A nanobody against a Limosilactobacillus glycosyltransferase

We start with a 123-residue nanobody that sits on a glycosyltransferase from Limosilactobacillus, with CDR3 running along a target strand and CDR2 facing a helix. The structures, and whether each change helps or hurts binding, come from computation, with no measurement to confirm them.

The target, possibly one domain of the enzyme: MKNKSYPPFSVLMSVYKNEKAQYLDASLKSIENQSIIPNEIVLVEDGPLTKDLYRVIDTHKNRFSENFKIVALNKNQGLGNALRIGTKYVSTNWIARMDTDDIAAPNRFELQLREIKKSTIGSYRRPSR

The starting binder, numbered sequentially rather than by an antibody scheme: QVQLVESGGGLVQAGGSLRLSCAASESISSMVAMGWFRQAPGPEREFVATIRRRDGSTYYRNSVKGRFTISRDNAKNTVYLQMNNMKPEDTAVYYCAAKSDGLLDNADDYAYWGQGTQVTVSS

Here is the predicted structure of the unmutated complex.
């Protein structure tokens, strides 16, 4: 019986000033509590943020340490551009994109990694529908 | 064109303290962060601490948390590194750096660098 062996993967997120700090905090906690822990979280700060958002980011950076990468942008460039820039800093071959107001079920990444063995999805969407 | 100048390096006994300063020749208004990196014998500069310009948030390498404090004086365009309870492992050339966009704790994304100041911790 094998001990799970899944490819390393990265979570990619982008946050901008209008996001609610409580939503970002819950979203990050849901990632950190997954049954399979991402190799890294890459969070793009898409321009200046609110004080409450910085406080949440600081808390999670201090907890996840070098596995939490902060990509700071001096000004807002929009979701698409921010994610494209963030992709440059991803160090794994597999990316899970996650909105800053999403909450992932505890085994979401495990289930999605099992799907990769059956399809060659370089980044993936939530299964199912 | 923008110059970063470190000062305050030197010799200190283990358990001692040292304060580094980094003065910028002019305001770097387009920068998102300033920070400190260090290089012991070896090819790579190691992240030590960074401070975000907009809100003063700080990030530290795990091995220096609780011992080192980064701070700033915006009126003087100066960033400081207070190093307490120093250990022989802290011996290195310390570099001040500044960046526009990119990773806060990766040397490759820092565009402006000082010339470095030697810090030596004797046992």
């Amino acid at each position: 019986m094998k001990n799970k062996s899944y490819p390393p993967f990265s979570v990619l997120m982008s946050v901008y000033k209008n996001e609610k700090a409580q939503y970002l905090d819950a979203s990050l906690k849901s990632i950190e509590n997954q049954s399979i822990i991402p190799n890294e979280i890459v969070l793009v700060e898409d321009g200046p943020l609110t004080k409450d958002l910085y406080r949440v980011i600081d808390t999670h950076k201090n907890r996840f340490s070098e596995n939490f990468k902060i990509v700071a942008l001096n000004k807002n460039q929009g979701l698409g551009n921010a994610l494209r820039i963030g992709t440059k800093y991803v160090s794994t071959n597999w990316i899970a994109r996650m909105d800053t107001d999403d909450i992932a079920a505890p085994n979401r990444f495990e289930l999605q990694l099992r799907e990769i063995k059956k399809s060659t999805i370089g980044s993936y969407r939530r299964p199912s529908r | 064109q923008v110059q970063l100048v470190e000062s305050g390096g030197g010799l200190v006994q283990a358990g001692g303290s040292l304060r580094l300063s980094c003065a910028a020749s002019e305001s770097i208004s387009s920068m998102v962060a300033m920070g400190w990196f260090r290089q012991a014998p070896g090819p790579e500069r190691e992240f030590v601490a960074t401070i975000r310009r907009r809100d003063g948030s700080t990030y530290y390498r795990n091995s220096v948390k609780g011992r080192f404090t980064i701070s700033r004086d915006n009126a003087k365009n100066t960033v400081y590194l207070q190093m307490n309870n120093m250990k022989p492992e802290d011996t290195a050339v310390y570099y001040c750096a500044a960046k526009s966009d990119g990773l806060l704790d990766n040397a490759d994304d820092y565009a402006y660098w000082g010339q470095g100041t030697q810090v030596t911790v004797s046992s």

In CDR3, the binder's G102 and L104 pair their backbones with target A72 and I70, while its D101 hydrogen-bonds to the backbone of target N74. Binder D105 forms a salt bridge with target K61, and binder L103 and D109 meet target Y89. Over in CDR2, R52 pairs with the target's acidic E45 and D58. We compare each variant with the working design, meaning the best one so far.

1. Introducing M31→L/R54→D into the binder decreases its predicted affinity. Binder M31 only grazes target N74, and binder R54 rests on target P48. The variant has no reliable pose from which to read new contacts. An aspartate near the target's E45 and D58 may be repelled, but we cannot separate the two substitutions.

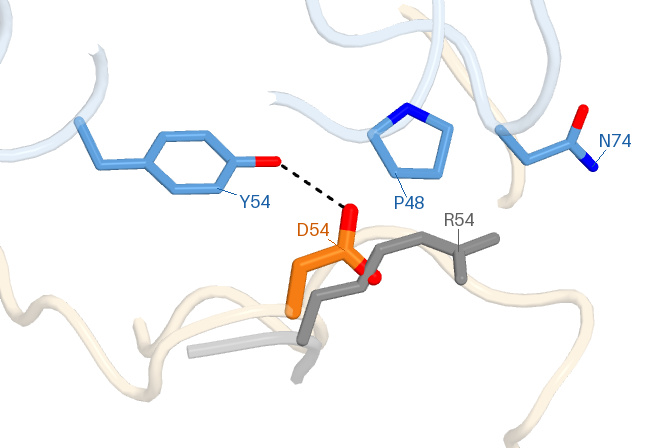
Binder R54→D, with the old side chain gray, the new one orange, and target P48, Y54 and N74 blue. Each close-up shows one of several predicted models, with close polar atoms joined by dashes; some don't hold up in repeat predictions, and the text doesn't count them.

2. Variant Y59→K/G102→V/L103→I behaves in the model as a compromised binder. Binder Y59 hydrogen-bonds to target D58, while binder G102 and L103 lie along the strand, the leucine against target K69, V71 and Y89. The variant cannot be placed with confidence. Losing the aromatic ring could matter, as could crowding the strand with beta-branched side chains.

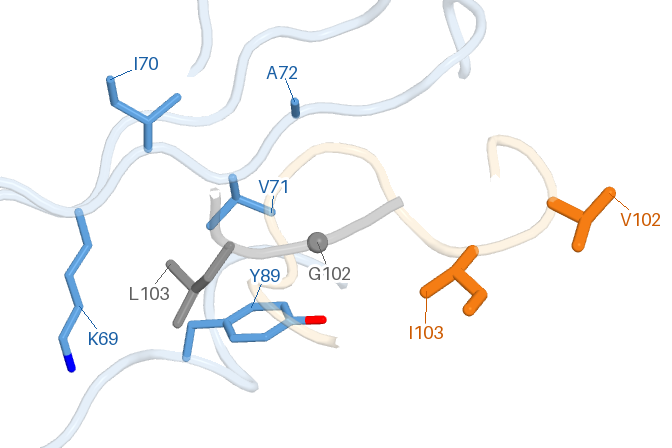
Binder L103→I/G102→V laid onto the earlier pose, beside target K69, V71, A72 and Y89.

3. Should the binder carry D109→I, its affinity is expected to rise. The aspartate's hydrogen bond to target Y89 disappears, and the isoleucine finds no lasting partner. Instead, the pose shifts. Binder R54 leaves target P48 for salt bridges with E45 and D58, binder R52 lets go of target E45 and Y54, and binder R53 reaches the backbone of target N74. The gain may come from this rearrangement, and we carry I109 forward.

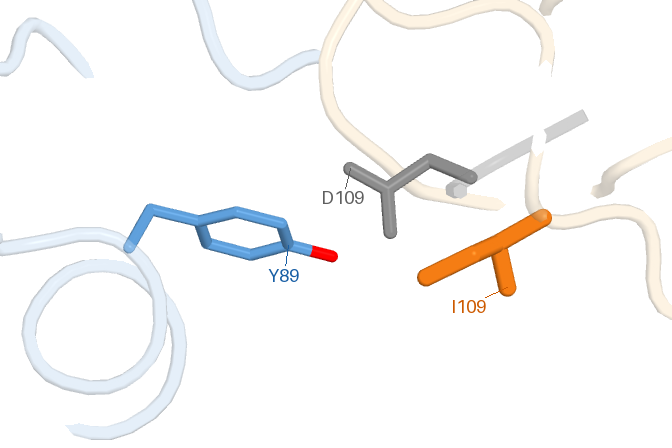
Binder D109→I beside target Y89.

4. The R54→L variant is predicted to be a much weaker binder than the working design. In the shifted pose, binder R54 lies against target Y54 and pairs with the target's E45 and D58. Leucine offers a nonpolar surface but no charge, and no dependable pose emerges. Since this substitution comes alone, we can reasonably infer that this pose relies on the arginine's charge and reach.

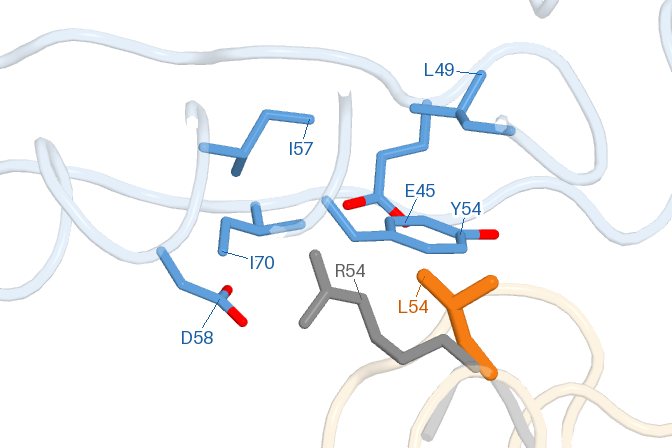
Binder R54→L laid onto the earlier pose, near target E45, Y54 and D58.

5. Here S30→M/R54→N/D101→N sharply lowers computed binding. In the working design, binder S30 and D101 both hydrogen-bond to target N74, the serine through its backbone, and binder R54 holds its salt bridges. The variant's placement is uncertain. Asparagine cannot replace those bridges, which fits what we saw with leucine, though the other substitutions may contribute.

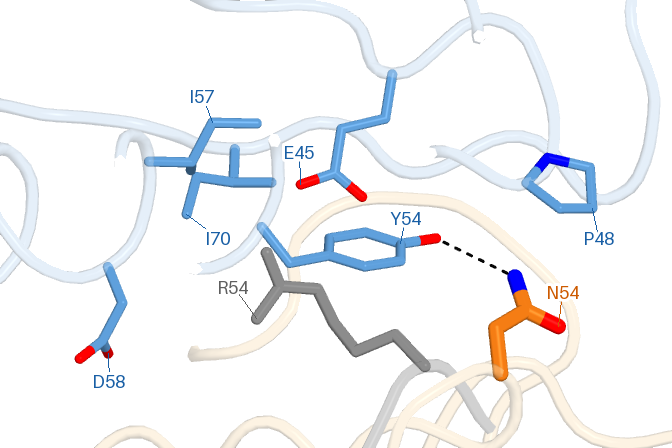
Binder R54→N among target E45, P48, Y54 and D58.

6. Introducing K99→L/L104→I/I109→D greatly increases predicted affinity. Binder position 99 has no stable target contact before or after. Binder I104 keeps the backbone bond and packing with target I70 but no longer touches A72, and the restored D109 hydrogen-bonds to target Y89 again. The pose shifts, returning binder R52 to target E45 and Y54, and binder R54 to target P48. This becomes the working design. Only L99 and I104 distinguish it from the start, so its advantage over the start lies in one or both, although their contacts do not explain it.

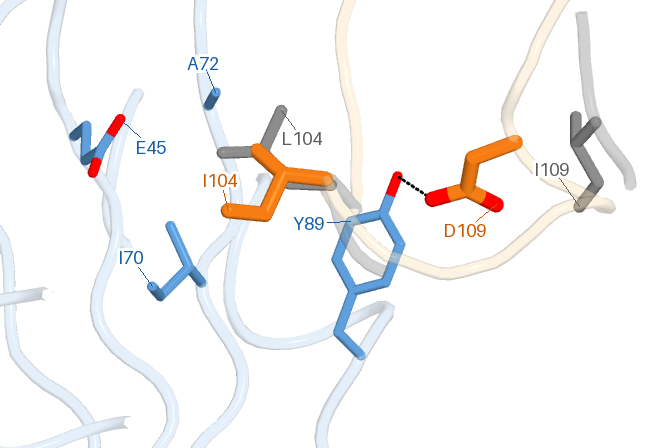
Binder L104→I/I109→D with target E45, I70, A72 and Y89.

7. Variant D101→N is modelled as a severely compromised binder. Binder D101 sits against target L73 and hydrogen-bonds to the backbone of N74. Asparagine is almost the same size, yet with it the binder finds no convincing pose. The likely lesson is that charge matters here, since a carboxylate generally accepts a backbone hydrogen bond more strongly than a neutral amide does.

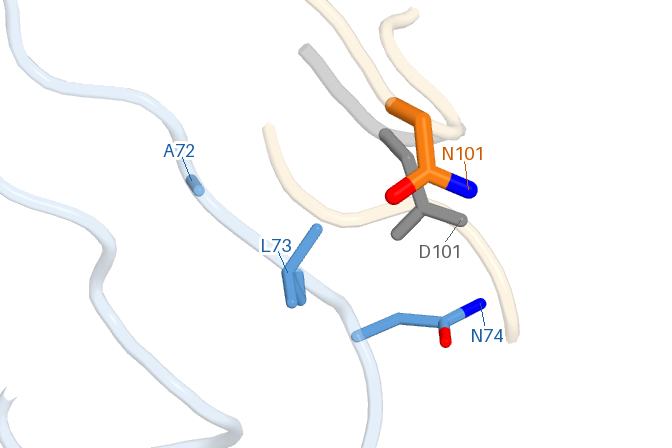
Binder D101→N laid onto the earlier pose, beside target A72, L73 and N74.

8. Should the binder carry V32→H/R52→H/D101→L, its affinity is expected to fall steeply. Binder V32 covers target A72, L73 and N74, binder R52 bridges to target E45 and D58, and binder D101 holds the target backbone. We get no trustworthy new pose. Histidine is shorter than arginine and mostly neutral, and a leucine side chain cannot hydrogen-bond, so several contacts probably suffer together.

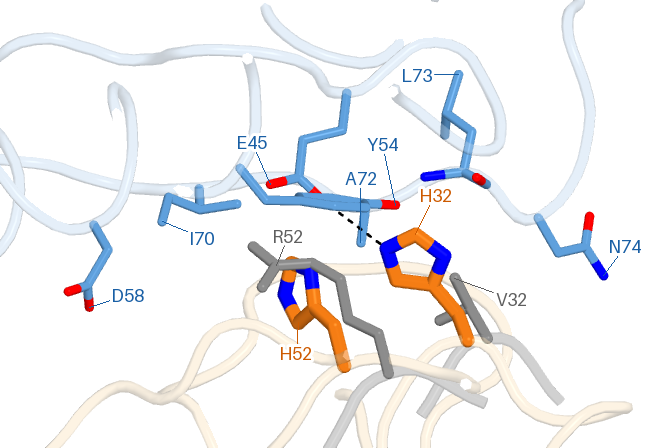
Binder V32→H/R52→H with target E45, Y54, D58, A72 and N74.

9. The D109→L variant is computed to bind far more weakly than the working design. Leucine still lies against target Y89, but the aspartate's hydrogen bond is gone. It is tempting to blame that bond, but remember that isoleucine also gave it up in variant 3 and came out ahead. The effect may depend on side-chain shape or on the binder's residues at 99 and 104; the contacts alone do not settle it.

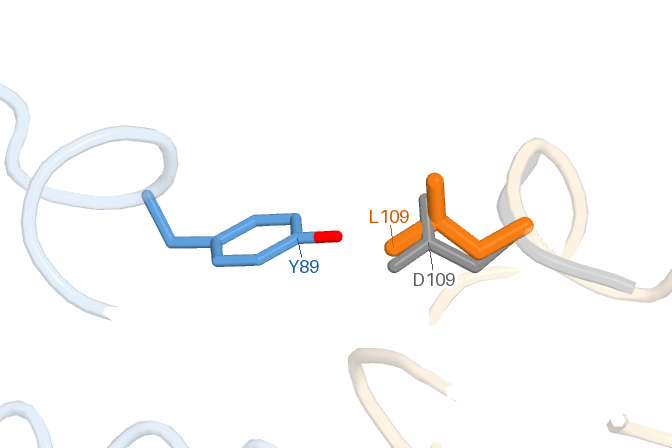
Binder D109→L next to target Y89.

10. Here R54→P/D101→N lowers predicted binding by a wide margin. The original residues touch target P48 and the L73–N74 stretch respectively, and their replacements cannot be located reliably. Proline may distort CDR2, but we need not assume so, because D101→N alone already produces a large loss in this working design.

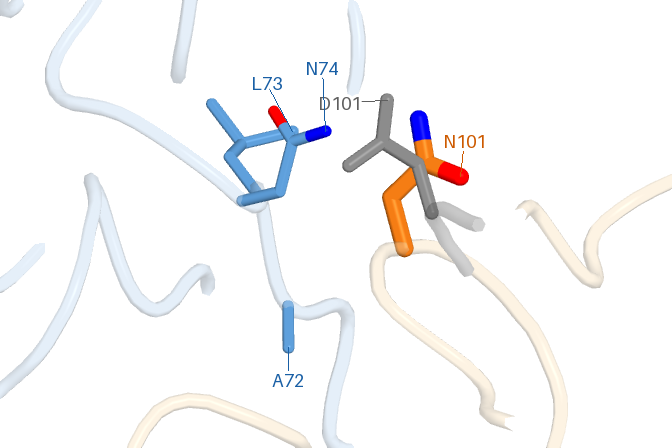
Binder D101→N facing target A72, L73 and N74.

11. Introducing D55→G/S100→K/D101→N greatly decreases modelled affinity. Binder D55 leans on target Y54, and binder S100 just brushes target N74. Glycine removes the first side chain, and lysine puts a positive charge right beside the position that loses its carboxylate. With no settled pose, and with D101→N present again, we learn little about either accompanying substitution.

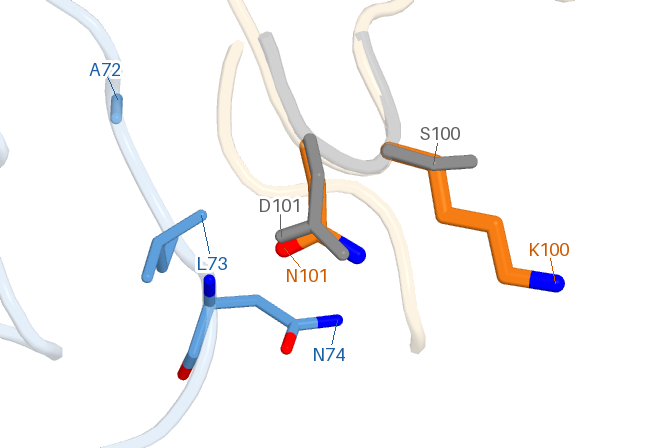
Binder D101→N/S100→K laid onto the earlier pose, near target A72, L73 and N74.

12. Variant G102→Y/I104→S behaves as a much poorer binder in the prediction. Both binder positions make backbone hydrogen bonds to the target strand, at A72 and I70, and the variant has no well-defined pose. Tyrosine may not fit where glycine approaches so closely, while serine gives up most of the nonpolar surface that meets target I70. Either could undo the pairing.

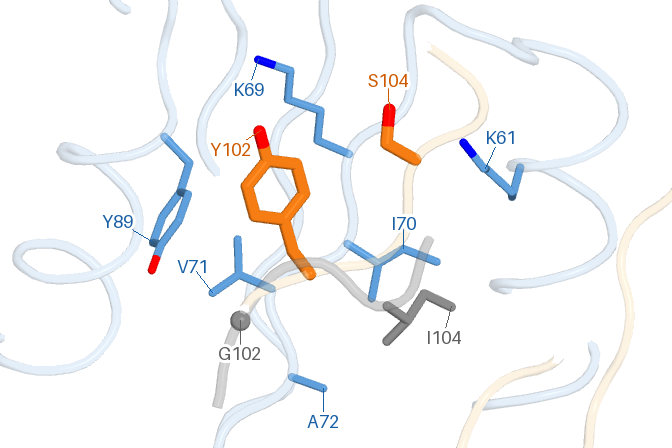
Binder G102→Y/I104→S along target K69, I70, V71 and A72.

13. Should the binder carry I104→K, its predicted affinity drops a long way. Now we see position 104 changed alone. Lysine could in principle make the same backbone bond to target I70, yet no credible pose results. That points to the side chain: a flexible, charged residue is probably a poor substitute for isoleucine against this hydrophobic spot.

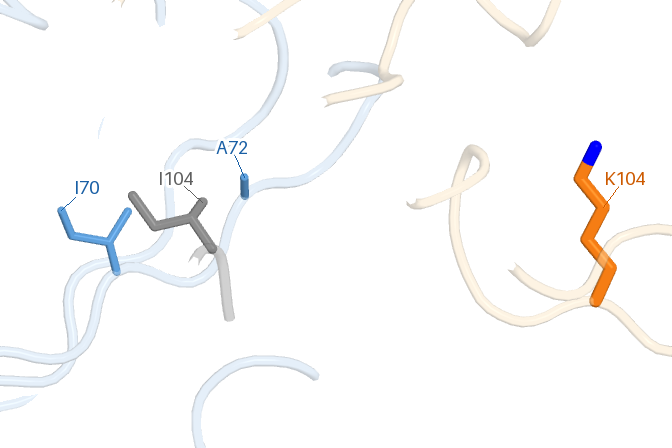
Binder I104→K laid onto the earlier pose, beside target I70 and A72.

14. The S57→N/D101→L/I104→V variant is expected to be a far weaker binder than the working design. Beforehand, binder S57 touches target Y54, binder D101 bonds to target N74, and binder I104 meets target I70; afterwards, the placement is unclear. Losing the carboxylate is the natural suspect, so we cannot say whether the smaller valine would be tolerated by itself.

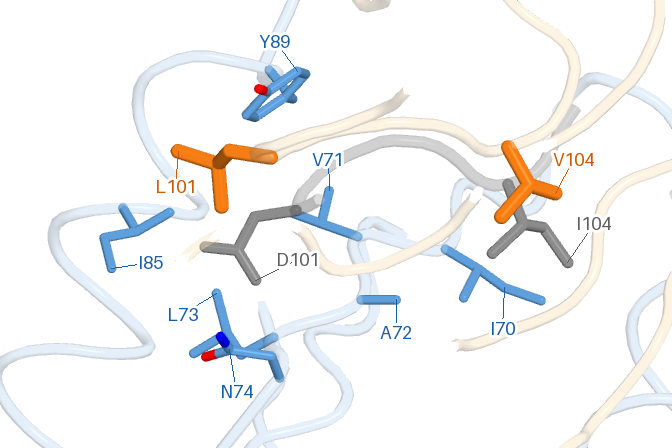
Binder D101→L/I104→V with target I70, A72, L73 and N74.

15. Here A33→F/D105→E raises predicted binding. Binder A33 has no persistent contact, whereas phenylalanine reaches target A72, and the longer glutamate preserves the salt bridge to target K61. Elsewhere, binder Y59 gains a hydrogen bond to target D58 and packing against I70, and binder S100 pairs its backbone with target N74. In exchange, binder V32 leaves target A72, and binder S30 and K65 lose hydrogen bonds. The ring may fill spare room beside the strand, though neither substitution is tested alone. Both enter the working design.

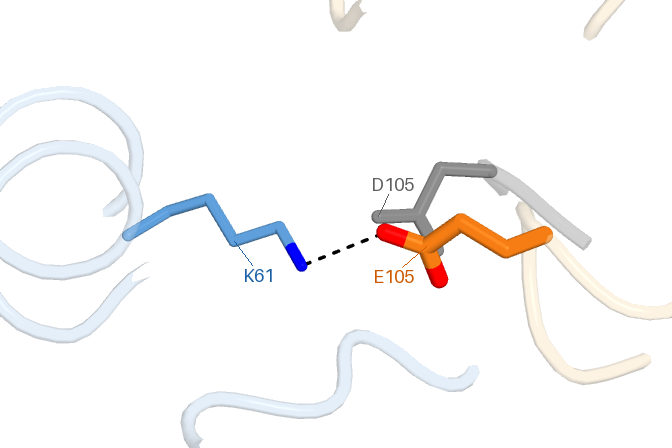
Binder D105→E opposite target K61.

16. Introducing R52→K/G102→I strongly decreases computed affinity. Binder R52 pairs with target E45 and rests against Y54, while binder G102 bonds to the backbone of target A72. The variant yields no reliable pose. Lysine keeps the charge but lacks arginine's flat guanidinium group, and isoleucine may crowd the strand, as we suspect of valine and tyrosine at the same position.

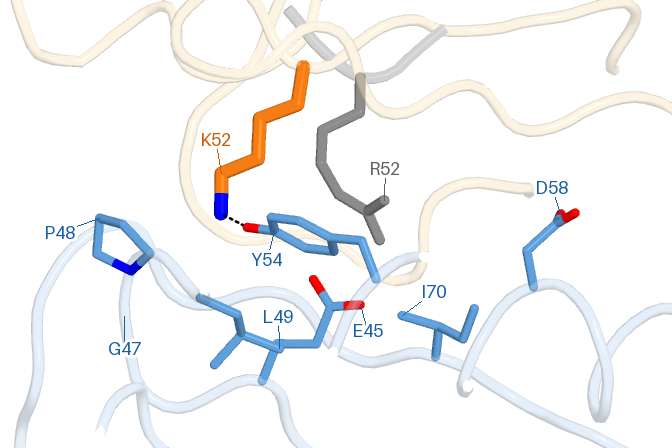
Binder R52→K among target E45, P48, Y54 and D58.

The best design overall is therefore variant 15, which carries A33→F/K99→L/L104→I/D105→E relative to the start. It is predicted to bind far better than the starting nanobody, and its interface is modelled with confidence.

Its sequence: QVQLVESGGGLVQAGGSLRLSCAASESISSMVFMGWFRQAPGPEREFVATIRRRDGSTYYRNSVKGRFTISRDNAKNTVYLQMNNMKPEDTAVYYCAALSDGLIENADDYAYWGQGTQVTVSS

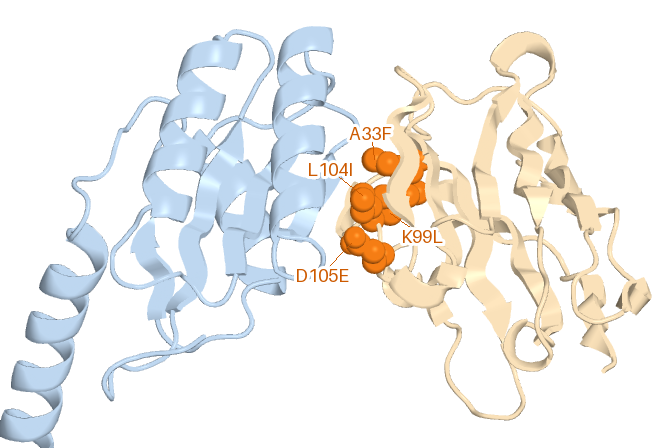
The whole final complex, with the target pale blue, the binder pale orange, and side chains that differ from the start as orange spheres.

So what does this target want? The predictions favor a CDR3 that pairs its backbone with the target from I70 to N74. The clearest side-chain preferences are aspartate at binder position 101, where even asparagine falls short, and a hydrophobic residue such as isoleucine at 104. Glycine at 102 looks worth keeping, although it is only ever replaced alongside other residues.

Around that core, the predictions favor binder arginines at 52 and 54, facing the target's E45, P48 and Y54, and the best design keeps Y59 against target D58. It also places F33 on target A72 and E105 by target K61, a pair supported only jointly, as are its L99 and I104. Aspartate at binder 109 suits target Y89 in this design, though that preference may depend on context. What the predictions warn against is neutralizing binder D101, putting lysine at 104, stripping CDR2 of its arginines and, more tentatively, adding bulk at 102.